Engineer: How does an antibody cover greasy patches on a helical surface while satisfying the charges around them? That is the problem with this site on a DUF6074 family protein from Bradyrhizobium, where leucines and aromatic rings lie among arginines and acidic side chains.

The target sequence is: MAEVLPFPIARRRDFIRKQATHAARMNPDAAVRYVERQLLAQRDAMRRRGIAESLINRELHGMTAAMYAEFLQARSVMGGA

The starting antibody Fv is: VH: QVQLVQSGAEVKKPGASVKVSCKASGYFFGFPLLSWVRQAPGQGLEWMGVILPGIYTKYAQKLQGRVTMTTDTSTSTAYMELRSLRSDDTAVYYCARDIADYFIVWGQGTTVTVSS VL: DIQMTQSPSSLSASVGDRVTITCRASEDIDDYLSWYQQKPGKAPKLLIYAADKLETGVPSRFSGSGSGTDFTLTISSLQPEDFATYYCQQSDDSYTFGQGTKLEIK

A model of the two together, with the target as the first chain:
Amino acid sequence: MAEVLPFPIARRRDFIRKQATHAARMNPDAAVRYVERQLLAQRDAMRRRGIAESLINRELHGMTAAMYAEFLQARSVMGGA
Amino acid sequence: QVQLVQSGAEVKKPGASVKVSCKASGYFFGFPLLSWVRQAPGQGLEWMGVILPGIYTKYAQKLQGRVTMTTDTSTSTAYMELRSLRSDDTAVYYCARDIADYFIVWGQGTTVTVSS
Amino acid sequence: DIQMTQSPSSLSASVGDRVTITCRASEDIDDYLSWYQQKPGKAPKLLIYAADKLETGVPSRFSGSGSGTDFTLTISSLQPEDFATYYCQQSDDSYTFGQGTKLEIK
């Protein structure tokens, strides 16, 4: 079976920063919806590439935790700590 | 394995309050959003609200003012408190992981009975 | 508030039948619709998300279709374990469930 690799770490960091910056400019519920639709698209793309579900789940959990931390930080700066 | 384990059944009198817990274990895909949904006997599902810790909480308009959703990150536990209970609050209460506005993982449910 | 109307409220069908359940939204909800299966005494289980996408572990006999206001859940060949109540849910503005469709196996 051909090995299909998860989303590269470098693109992951850029993706996280871009989403957090965008989220800081939006209403919080709209921002979360936007980010989670992007995360679903990543999951679906990984599925299409044949990546194992356990690896997809582990990778997306890690990306999600990183995005949440960045979102909290961006909200704190914008929302007037 | 991803699991949501809820607290046990409750019997309450009208006017009292109830607080249901939901403990998460395992890794979840998505932000740590948690929704609460209830189901009265023989009835359909009714969404109650959603919490994303540190970001927002949103409640169903019907329940605004009577419901409070909180989390304790040290124990990975979410709580839903419903105050000023009425007999029509008798239901099974579920917590669910809310990812992109749909509920991928559900707790086992907590029966709350409100009777005089 | 967006109203979700399911049809029929109940139906009875035989193993092997093709079953169709519909859900109508009171306003355009794009593809923000999901379908759940609930067996007696159990929590609901997600079947379909984004109107037509099958969740992991759900049998391929289940399919969803529709966009806008009219949505359909189809079971292509009914199995005995498909006895359950089915709910649609909109998530375009807040969250609203349909009233449910009880599917009984003849």
């Amino acid at each position: 079976m051909a090995e299909v690799l998860p989303f590269p770490i470098a693109r992951r960091r850029d993706f996280i920063r871009k989403q957090a910056t965008h989220a800081a400019r939006m209403n919080p519920d709209a921002a979360v919806r936007y980010v989670e639709r992007q995360l679903l698209a990543q999951r679906d793309a990984m599925r299409r590439r044949g990546i194992a579900e356990s690896l997809i789940n582990r990778e997306l959990h890690g990306m999600t935790a990183a995005m949440y931390a960045e979102f909290l930080q961006a909200r704190s700066v914008m929302g007037g700590a | 394995q991803v699991q949501l384990v809820q607290s046990g059944a409750e019997v309450k009198k009208p006017g009292a309050s109830v607080k249901v817990s939901c403990k998460a274990s395992g890794y979840f895909f998505g932000f740590p959003l948690l929704s609460w949904v209830r189901q009265a006997p023989g009835q359909g599902l009714e969404w109650m609200g959603v919490i994303l810790p540190g970001i927002y909480t949103k409640y169903a308009q019907k329940l605004q003012g009577r419901v409070t959703m909180t989390t304790d990150t040290s124990t990975s536990t979410a709580y839903m408190e419903l105050r000023s209970l009425r007999s029509d609050d008798t239901a099974v209460y579920y917590c669910a992981r809310d990812i992109a506005d749909y509920f991928i993982v559900w707790g086992q449910g907590t029966t709350v009975t409100v009777s005089s | 508030d967006i109203q979700m109307t399911q049809s029929p409220s109940s139906l009875s069908a035989s193993v092997g039948d093709r079953v169709t359940i519909t859900c109508r939204a009171s306003e355009d909800i794009d593809d923000y619709l999901s379908w759940y299966q609930q067996k007696p005494g159990k929590a609901p289980k997600l079947l379909i998300y984004a109107a037509d996408k099958l969740e992991t572990g759900v049998p391929s006999r289940f399919s969803g279709s529709g966009s806008g206001t009219d949505f359909t859940l189809t079971i292509s060949s009914l199995q005995p374990e498909d006895f359950a109540t089915y709910y649609c849910q909109q998530s375009d503005d807040s969250y609203t469930f349909g009233q449910g469709t009880k599917l009984e196996i003849k």

Analyst: Every structure here is computed, and every verdict on binding is a prediction from the modelled interface, not a measurement. Numbering is sequential along each chain. Antibody residues are labelled heavy or light, and all others belong to the target.

At the start, heavy CDR-H1 and CDR-H2 lie against Val32, His61 and Tyr68, while CDR-H3 meets Glu36 and Leu40. The light chain faces Arg33, Arg37, Arg43 and Arg47. Each variant is built on and compared with the reference, the best design so far.

Engineer: What does heavy Pro32Ser/Tyr56Phe/Tyr102Phe do?

Analyst: It ranks worse, so the start remains the reference. Heavy Pro32 rests on Tyr68, heavy Tyr56 on Pro28, Asp29 and Val32, and heavy Tyr102 on Leu40. The edits free a constrained backbone and strip the hydroxyls from both rings, but the variant cannot be placed reliably, so the cause is unresolved.

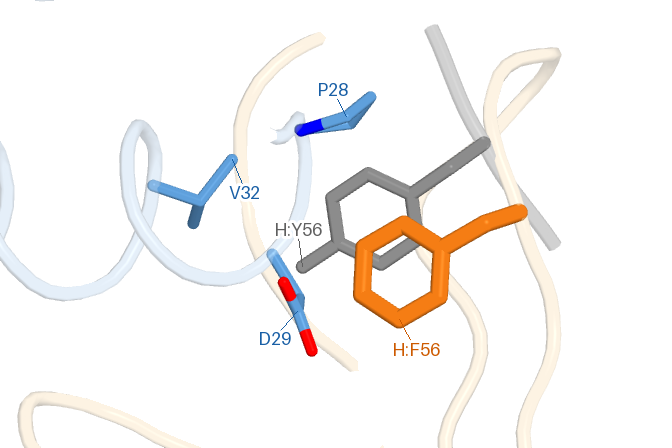
Heavy Tyr56Phe beside Pro28, Asp29 and Val32, with the old side chain gray, the new one orange and target residues blue. Throughout, dashed lines are the polar contacts of just the one model drawn; the text follows the consensus of the predictions, so the two can differ.

Engineer: And heavy Phe31Tyr/Pro32His/Leu52Val?

Analyst: The calculation favors it, and it becomes the reference. CDR-H1 settles differently. Heavy Phe31 lies among Val32, Val35, Glu36, Thr64, Met67 and Tyr68, whereas the tyrosine sits against Ala65, Tyr68 and Ala69. Heavy His32 trades the proline's Tyr68 contact for packing on His61 and Thr64 and a hydrogen bond to His61. The shorter heavy Val52 keeps Tyr68 but gives up Val32.

Nearby, heavy Tyr56 gains a hydrogen bond to Asp29, and heavy Phe29 leaves Arg43 and Leu60. The new polar contacts may help, but this variant cannot apportion the credit.

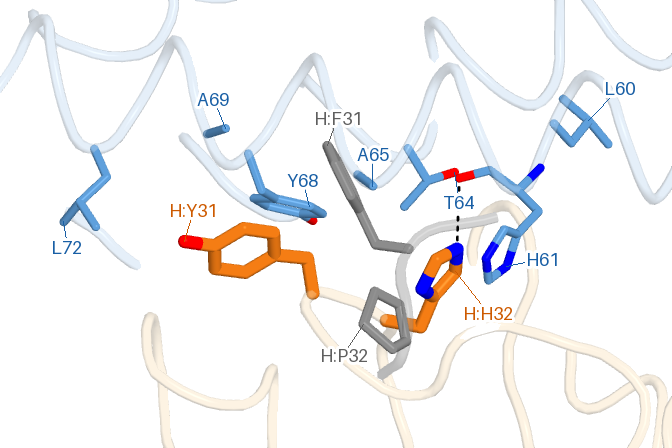
Heavy Phe31Tyr/Pro32His near His61, Thr64, Ala65 and Tyr68, with the old binder laid onto the new pose.

Engineer: How does heavy Tyr56Arg/heavy Ala100Val/light Thr56Asp fare?

Analyst: It ranks far worse and is dropped. No dependable pose emerges, so only the reference offers clues. There, heavy Tyr56 both packs and hydrogen-bonds at Asp29, light Thr56 hydrogen-bonds to Arg47, and heavy Ala100 touches Leu40 with its backbone bonded to Glu36. A branched valine might crowd that close approach, and arginine may be a poor substitute for a flat ring.

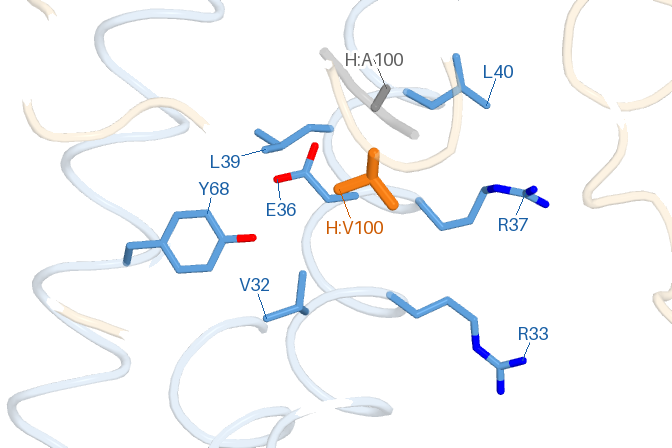
Heavy Ala100Val laid onto the earlier pose, near Glu36, Arg37 and Leu40.

Engineer: What about heavy His32Pro alone?

Analyst: The modelled interaction gets weaker, so histidine stays. Proline makes no lasting target contact, forfeiting the hydrogen bond to His61 and the packing on Thr64. Heavy Tyr31 also comes away from Ala65 and Ala69. This isolates a contribution from the histidine, which probably both engages His61 and helps seat the loop.

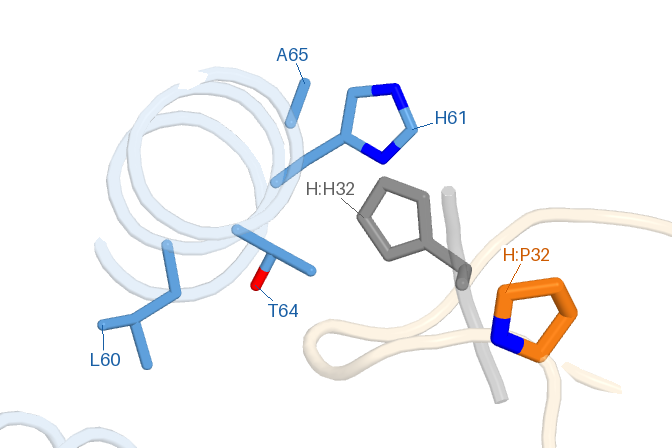
Heavy His32Pro beside Leu60, His61, Thr64 and Ala65.

Engineer: What comes of heavy Phe29Gln/heavy Val52Tyr/light Tyr49Glu?

Analyst: The calculation strongly disfavors it, and the reference stands. Light Tyr49, a framework residue, lies against Leu40, Arg43 and Asp44 and hydrogen-bonds to Asp44 and Arg47. Glutamate would remove the ring and put a like charge near Asp44. A tyrosine replacing heavy Val52 could crowd Tyr68, while heavy Phe29 only grazes His61. With the variant's placement uncertain, these explanations are guesses.

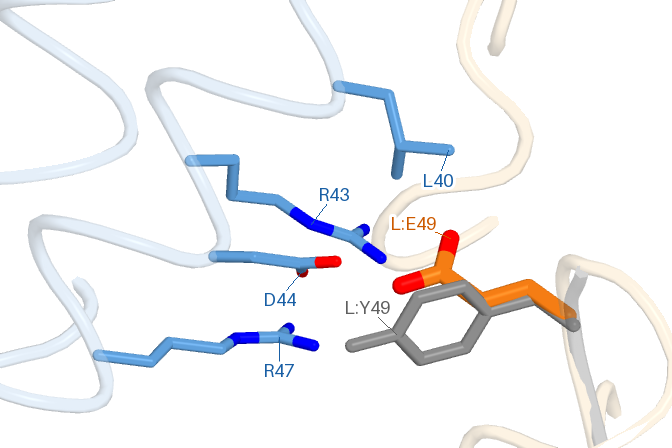
Light Tyr49Glu laid onto the earlier pose, beside Leu40, Arg43, Asp44 and Arg47.

Engineer: And heavy Tyr56Arg/Lys58Asn/Ile99Leu?

Analyst: It is expected to hurt badly and is discarded. In the reference, heavy Tyr56 covers Pro28, Asp29 and Val32, heavy Lys58 forms a salt bridge with Asp29, and heavy Ile99 hardly reaches the target. Replacing both partners of Asp29 is a plausible cost, though there is no trustworthy structure to confirm it.

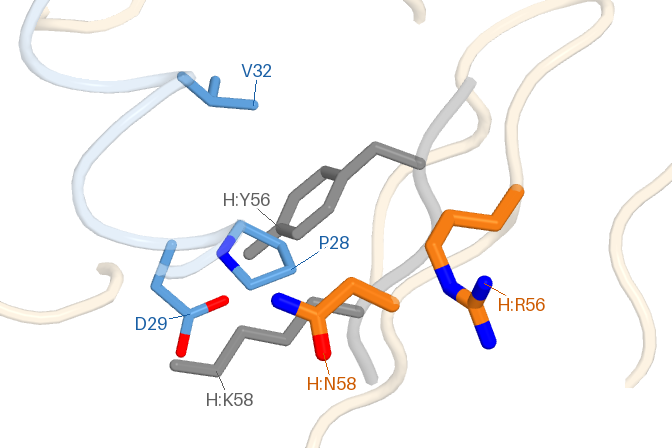
Heavy Tyr56Arg/Lys58Asn laid onto the earlier pose, near Pro28, Asp29 and Val32.

Engineer: What does heavy Ile99Leu do by itself?

Analyst: The modelled interface improves, giving a new reference. Isoleucine merely brushes Glu36 and Leu60, but leucine packs against Leu39, Leu40 and Arg43. The side chains are the same size, so moving the branch one carbon outward apparently fits this largely nonpolar patch better. Close approaches of heavy Asp98 and heavy Asp101 to the like-charged Glu36 also disappear. The previous variant's loss therefore probably comes from its other edits.

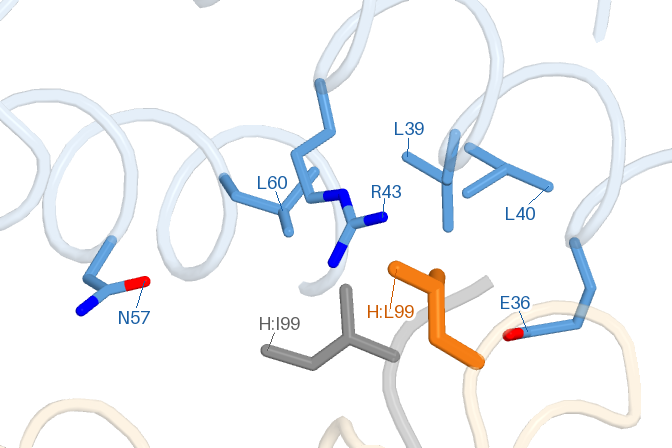
Heavy Ile99Leu among Glu36, Leu39, Leu40, Arg43 and Leu60.

Engineer: How about heavy Leu34Ile/heavy Asp98Gln/light Asp92His?

Analyst: This ranks better, and all three edits carry forward. The edited residues' contacts do not explain why. Heavy position 34 stays off the target, heavy position 98 still skims Glu36, and light position 92 keeps its backbone hydrogen bond to Arg33. Heavy Leu99 does extend its packing to Leu60, and removing an acid near Glu36 may help, but no edit is isolated.

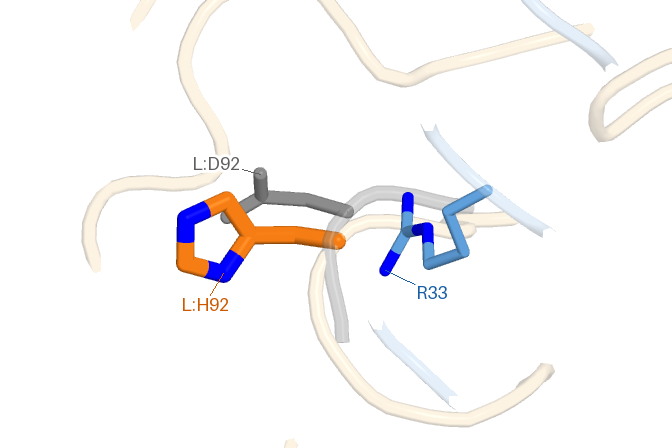
Light Asp92His beside Arg33.

Engineer: What happens with heavy Tyr27Ile/heavy Asp101Ser/light Thr56Ile?

Analyst: The ranking is about the same, so the reference is kept. Heavy position 27 loses its packing on Arg58 and His61, and heavy position 101 loses its salt bridges to Arg33 and Arg37. Light Ile56 lies on Arg47 and Glu53 as threonine does. Such losses sit oddly with an even result. Perhaps those salt bridges barely repay the cost of shedding water, or the edits offset one another.

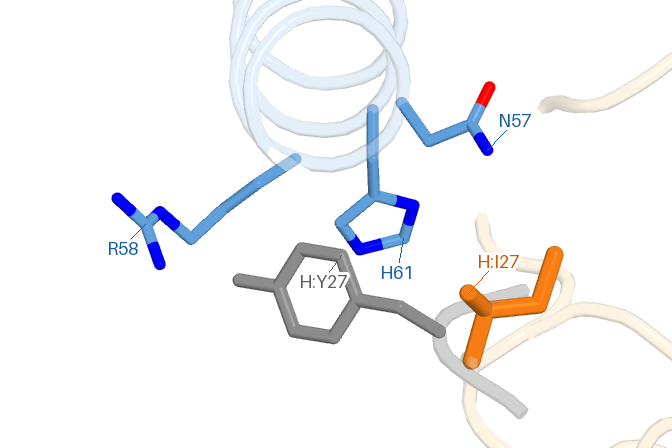
Heavy Tyr27Ile near Asn57, Arg58 and His61.

Engineer: And light Leu54Lys?

Analyst: It is expected neither to help nor to hurt, and is not adopted. Neither side chain holds a contact with the target, which probably explains why the added charge matters little.

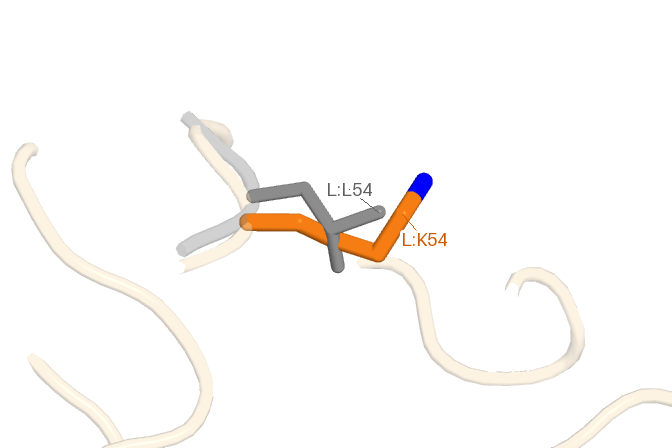
Light Leu54Lys, with no target residue close enough to draw.

Engineer: Where does heavy Ala100Ile/light Tyr32Ile/light Asp93Glu land?

Analyst: The modelled interface deteriorates sharply, leaving the reference in place. Heavy Ile100 keeps the backbone bond to Glu36 and adds contact with Arg37, but light Ile32 loses the tyrosine's packing on that arginine. Light Tyr49 also loses its hydrogen bond to Arg43, while light position 93 stays out of contact. The missing ring or the extra bulk against the helix could be responsible.

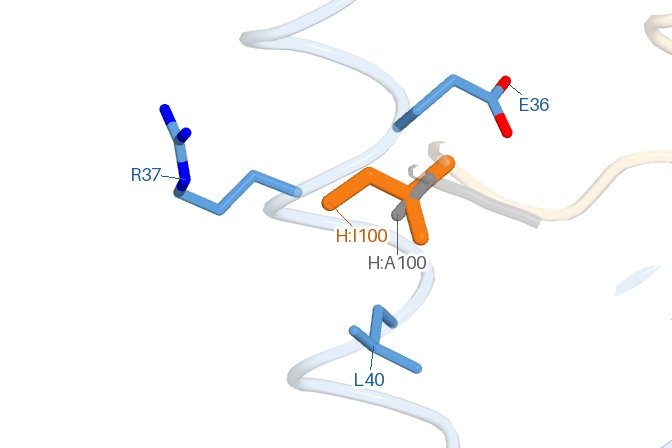
Heavy Ala100Ile beside Glu36, Arg37 and Leu40.

Engineer: What about heavy Ile55Leu?

Analyst: The calculation has no clear preference, so isoleucine stays. Leucine keeps Tyr68 and Leu72 while letting go of Phe71. This hydrophobic patch seems to accept either shape, unlike the one facing heavy Leu99.

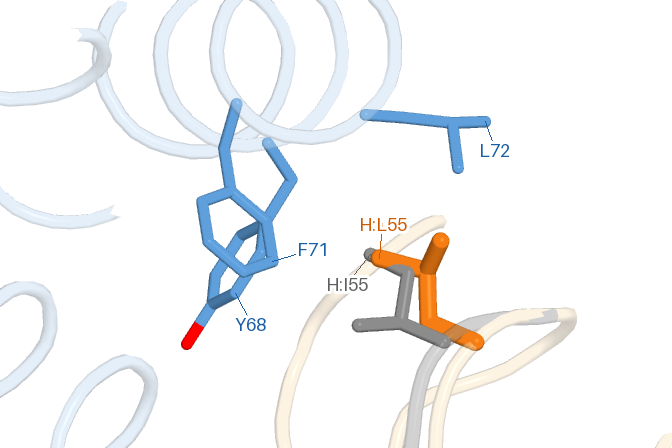
Heavy Ile55Leu near Tyr68, Phe71 and Leu72.

Engineer: And heavy Tyr31Asp/heavy Ile55Leu/light Glu55Asp?

Analyst: The modelled interaction gets much weaker, and nothing is carried forward. Heavy Asp31 hydrogen-bonds to His61 but abandons the ring's contacts with Tyr68 and Leu72, while heavy His32 loses its own bond to His61. Heavy Leu55 now touches only Phe71, and light Asp55 preserves the salt bridges to Arg43 and Arg47. Since heavy Ile55Leu is neutral alone, the likeliest cause is the small acid replacing a ring on a nonpolar surface.

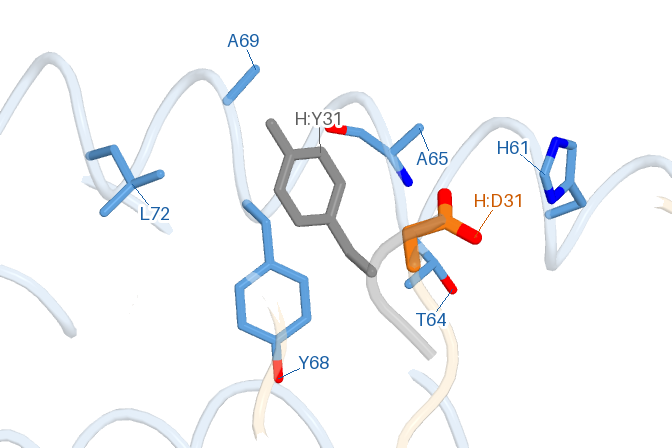
Heavy Tyr31Asp near His61, Thr64, Ala65, Tyr68 and Leu72.

Engineer: How does heavy Gly54Arg/heavy Tyr102Phe/light His92Asp compare?

Analyst: It ranks about level, and the reference holds. Heavy Arg54, like glycine, only brushes Leu72. Heavy Phe102 still covers Leu40, suggesting that the hydroxyl is dispensable. Light Asp92 loses the backbone bond to Arg33 without an evident net penalty.

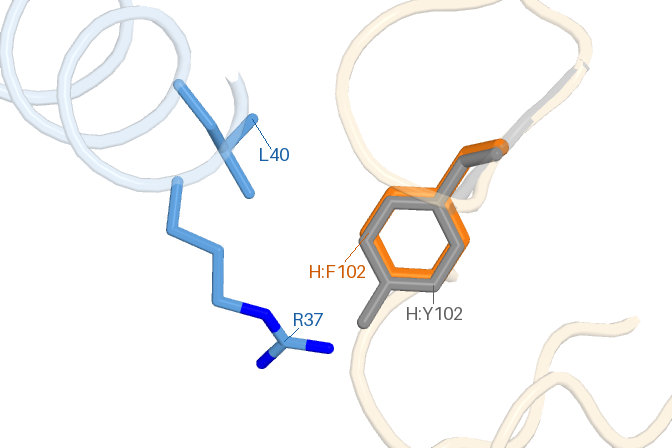
Heavy Tyr102Phe beside Arg37 and Leu40.

Engineer: What of heavy Ala100Trp/light Tyr32Glu/light Thr56Glu?

Analyst: It is heavily disfavored by the calculation and set aside. No convincing bound arrangement appears. Tryptophan probably cannot fit where heavy Ala100 nestles against Glu36 and Leu40. The glutamates might attract arginines, but they also remove the light Tyr32 ring from Arg37 and replace light Thr56 with an acid near Glu53.

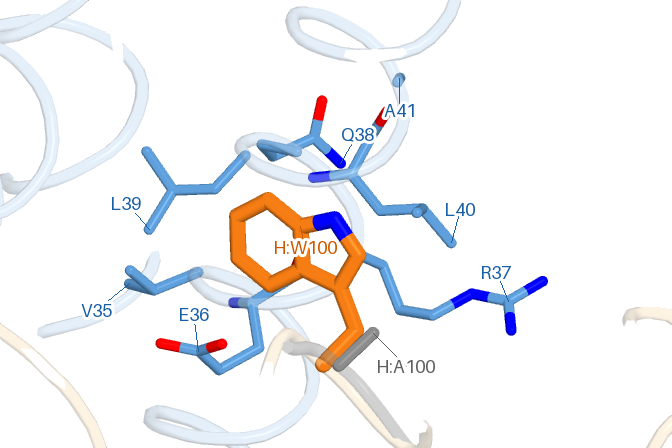
Heavy Ala100Trp laid onto the earlier pose, beside target residues Val35 through Ala41.

Engineer: And heavy Phe29His?

Analyst: The modelled interaction is essentially unchanged, so phenylalanine remains. Histidine packs on His61, Thr64 and Ala65, where phenylalanine scarcely meets His61. However, the heavy Lys58 salt bridge to Asp29 and the light Tyr32 contact with Arg37 disappear, possibly cancelling the gain.

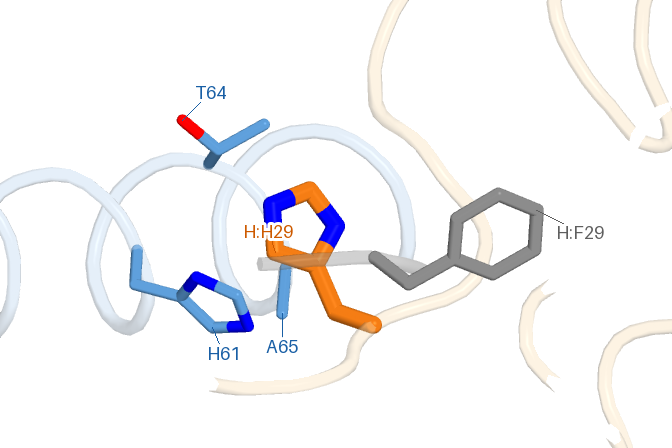
Heavy Phe29His near His61, Thr64 and Ala65.

Engineer: What does heavy Tyr31Phe/Leu33Ser/Lys58Glu do?

Analyst: It ranks far worse, and the reference is retained. Heavy Phe31 keeps the tyrosine's contacts, so suspicion falls on the other edits. Heavy Ser33 exchanges packing on Val32 and Glu36 for a hydrogen bond to Glu36. Heavy Glu58 loses the salt bridge to Asp29, whose charge it now shares. Heavy Leu99 also slips off Leu60.

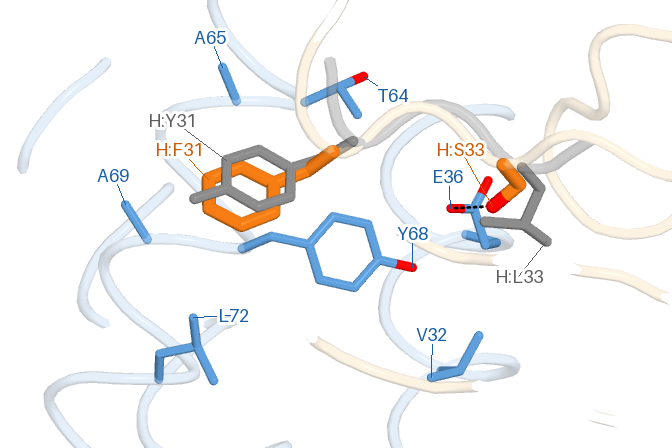
Heavy Tyr31Phe/Leu33Ser near Val32, Glu36, Ala65, Tyr68 and Leu72.

Engineer: Which design comes out best overall?

Analyst: The one carrying heavy Phe31Tyr/Pro32His/Leu34Ile/Leu52Val/Asp98Gln/Ile99Leu and light Asp92His. It ranks far better than the start, and its interface is predicted with confidence.

Its sequence is: VH: QVQLVQSGAEVKKPGASVKVSCKASGYFFGYHLISWVRQAPGQGLEWMGVIVPGIYTKYAQKLQGRVTMTTDTSTSTAYMELRSLRSDDTAVYYCARQLADYFIVWGQGTTVTVSS VL: DIQMTQSPSSLSASVGDRVTITCRASEDIDDYLSWYQQKPGKAPKLLIYAADKLETGVPSRFSGSGSGTDFTLTISSLQPEDFATYYCQQSHDSYTFGQGTKLEIK

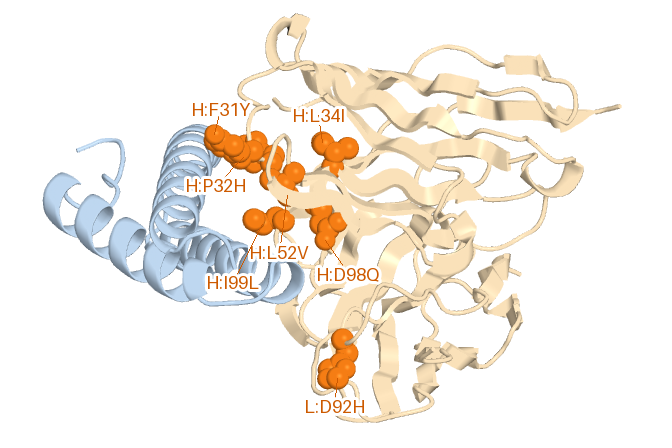
The whole final complex, with the target pale blue, the binder pale orange and side chains that differ from the start as orange spheres.

Engineer: So what does this target want from a binder?

Analyst: The predictions most clearly favor heavy His32, hydrogen-bonded to His61, and heavy Leu99, fitted against Leu39, Leu40, Arg43 and Leu60. Single edits support both.

Combined edits suggest keeping aromatic rings at heavy position 31 against Tyr68, heavy position 56 over Pro28 and Asp29, light position 32 on Arg37, and light position 49 beside Arg43 and Asp44. They also point to a small residue at heavy position 100, a nonpolar one at heavy position 33, and a positive charge at heavy position 58 for Asp29. Heavy position 55 accepts isoleucine or leucine, and heavy position 102 appears to take tyrosine or phenylalanine.

The calculation disfavors variants that enlarge heavy Ala100, replace contacting rings with charged side chains, or remove the partners of Asp29. Despite the site's many arginines, the predictions favor close packing and well-placed hydrogen bonds over simply adding acids.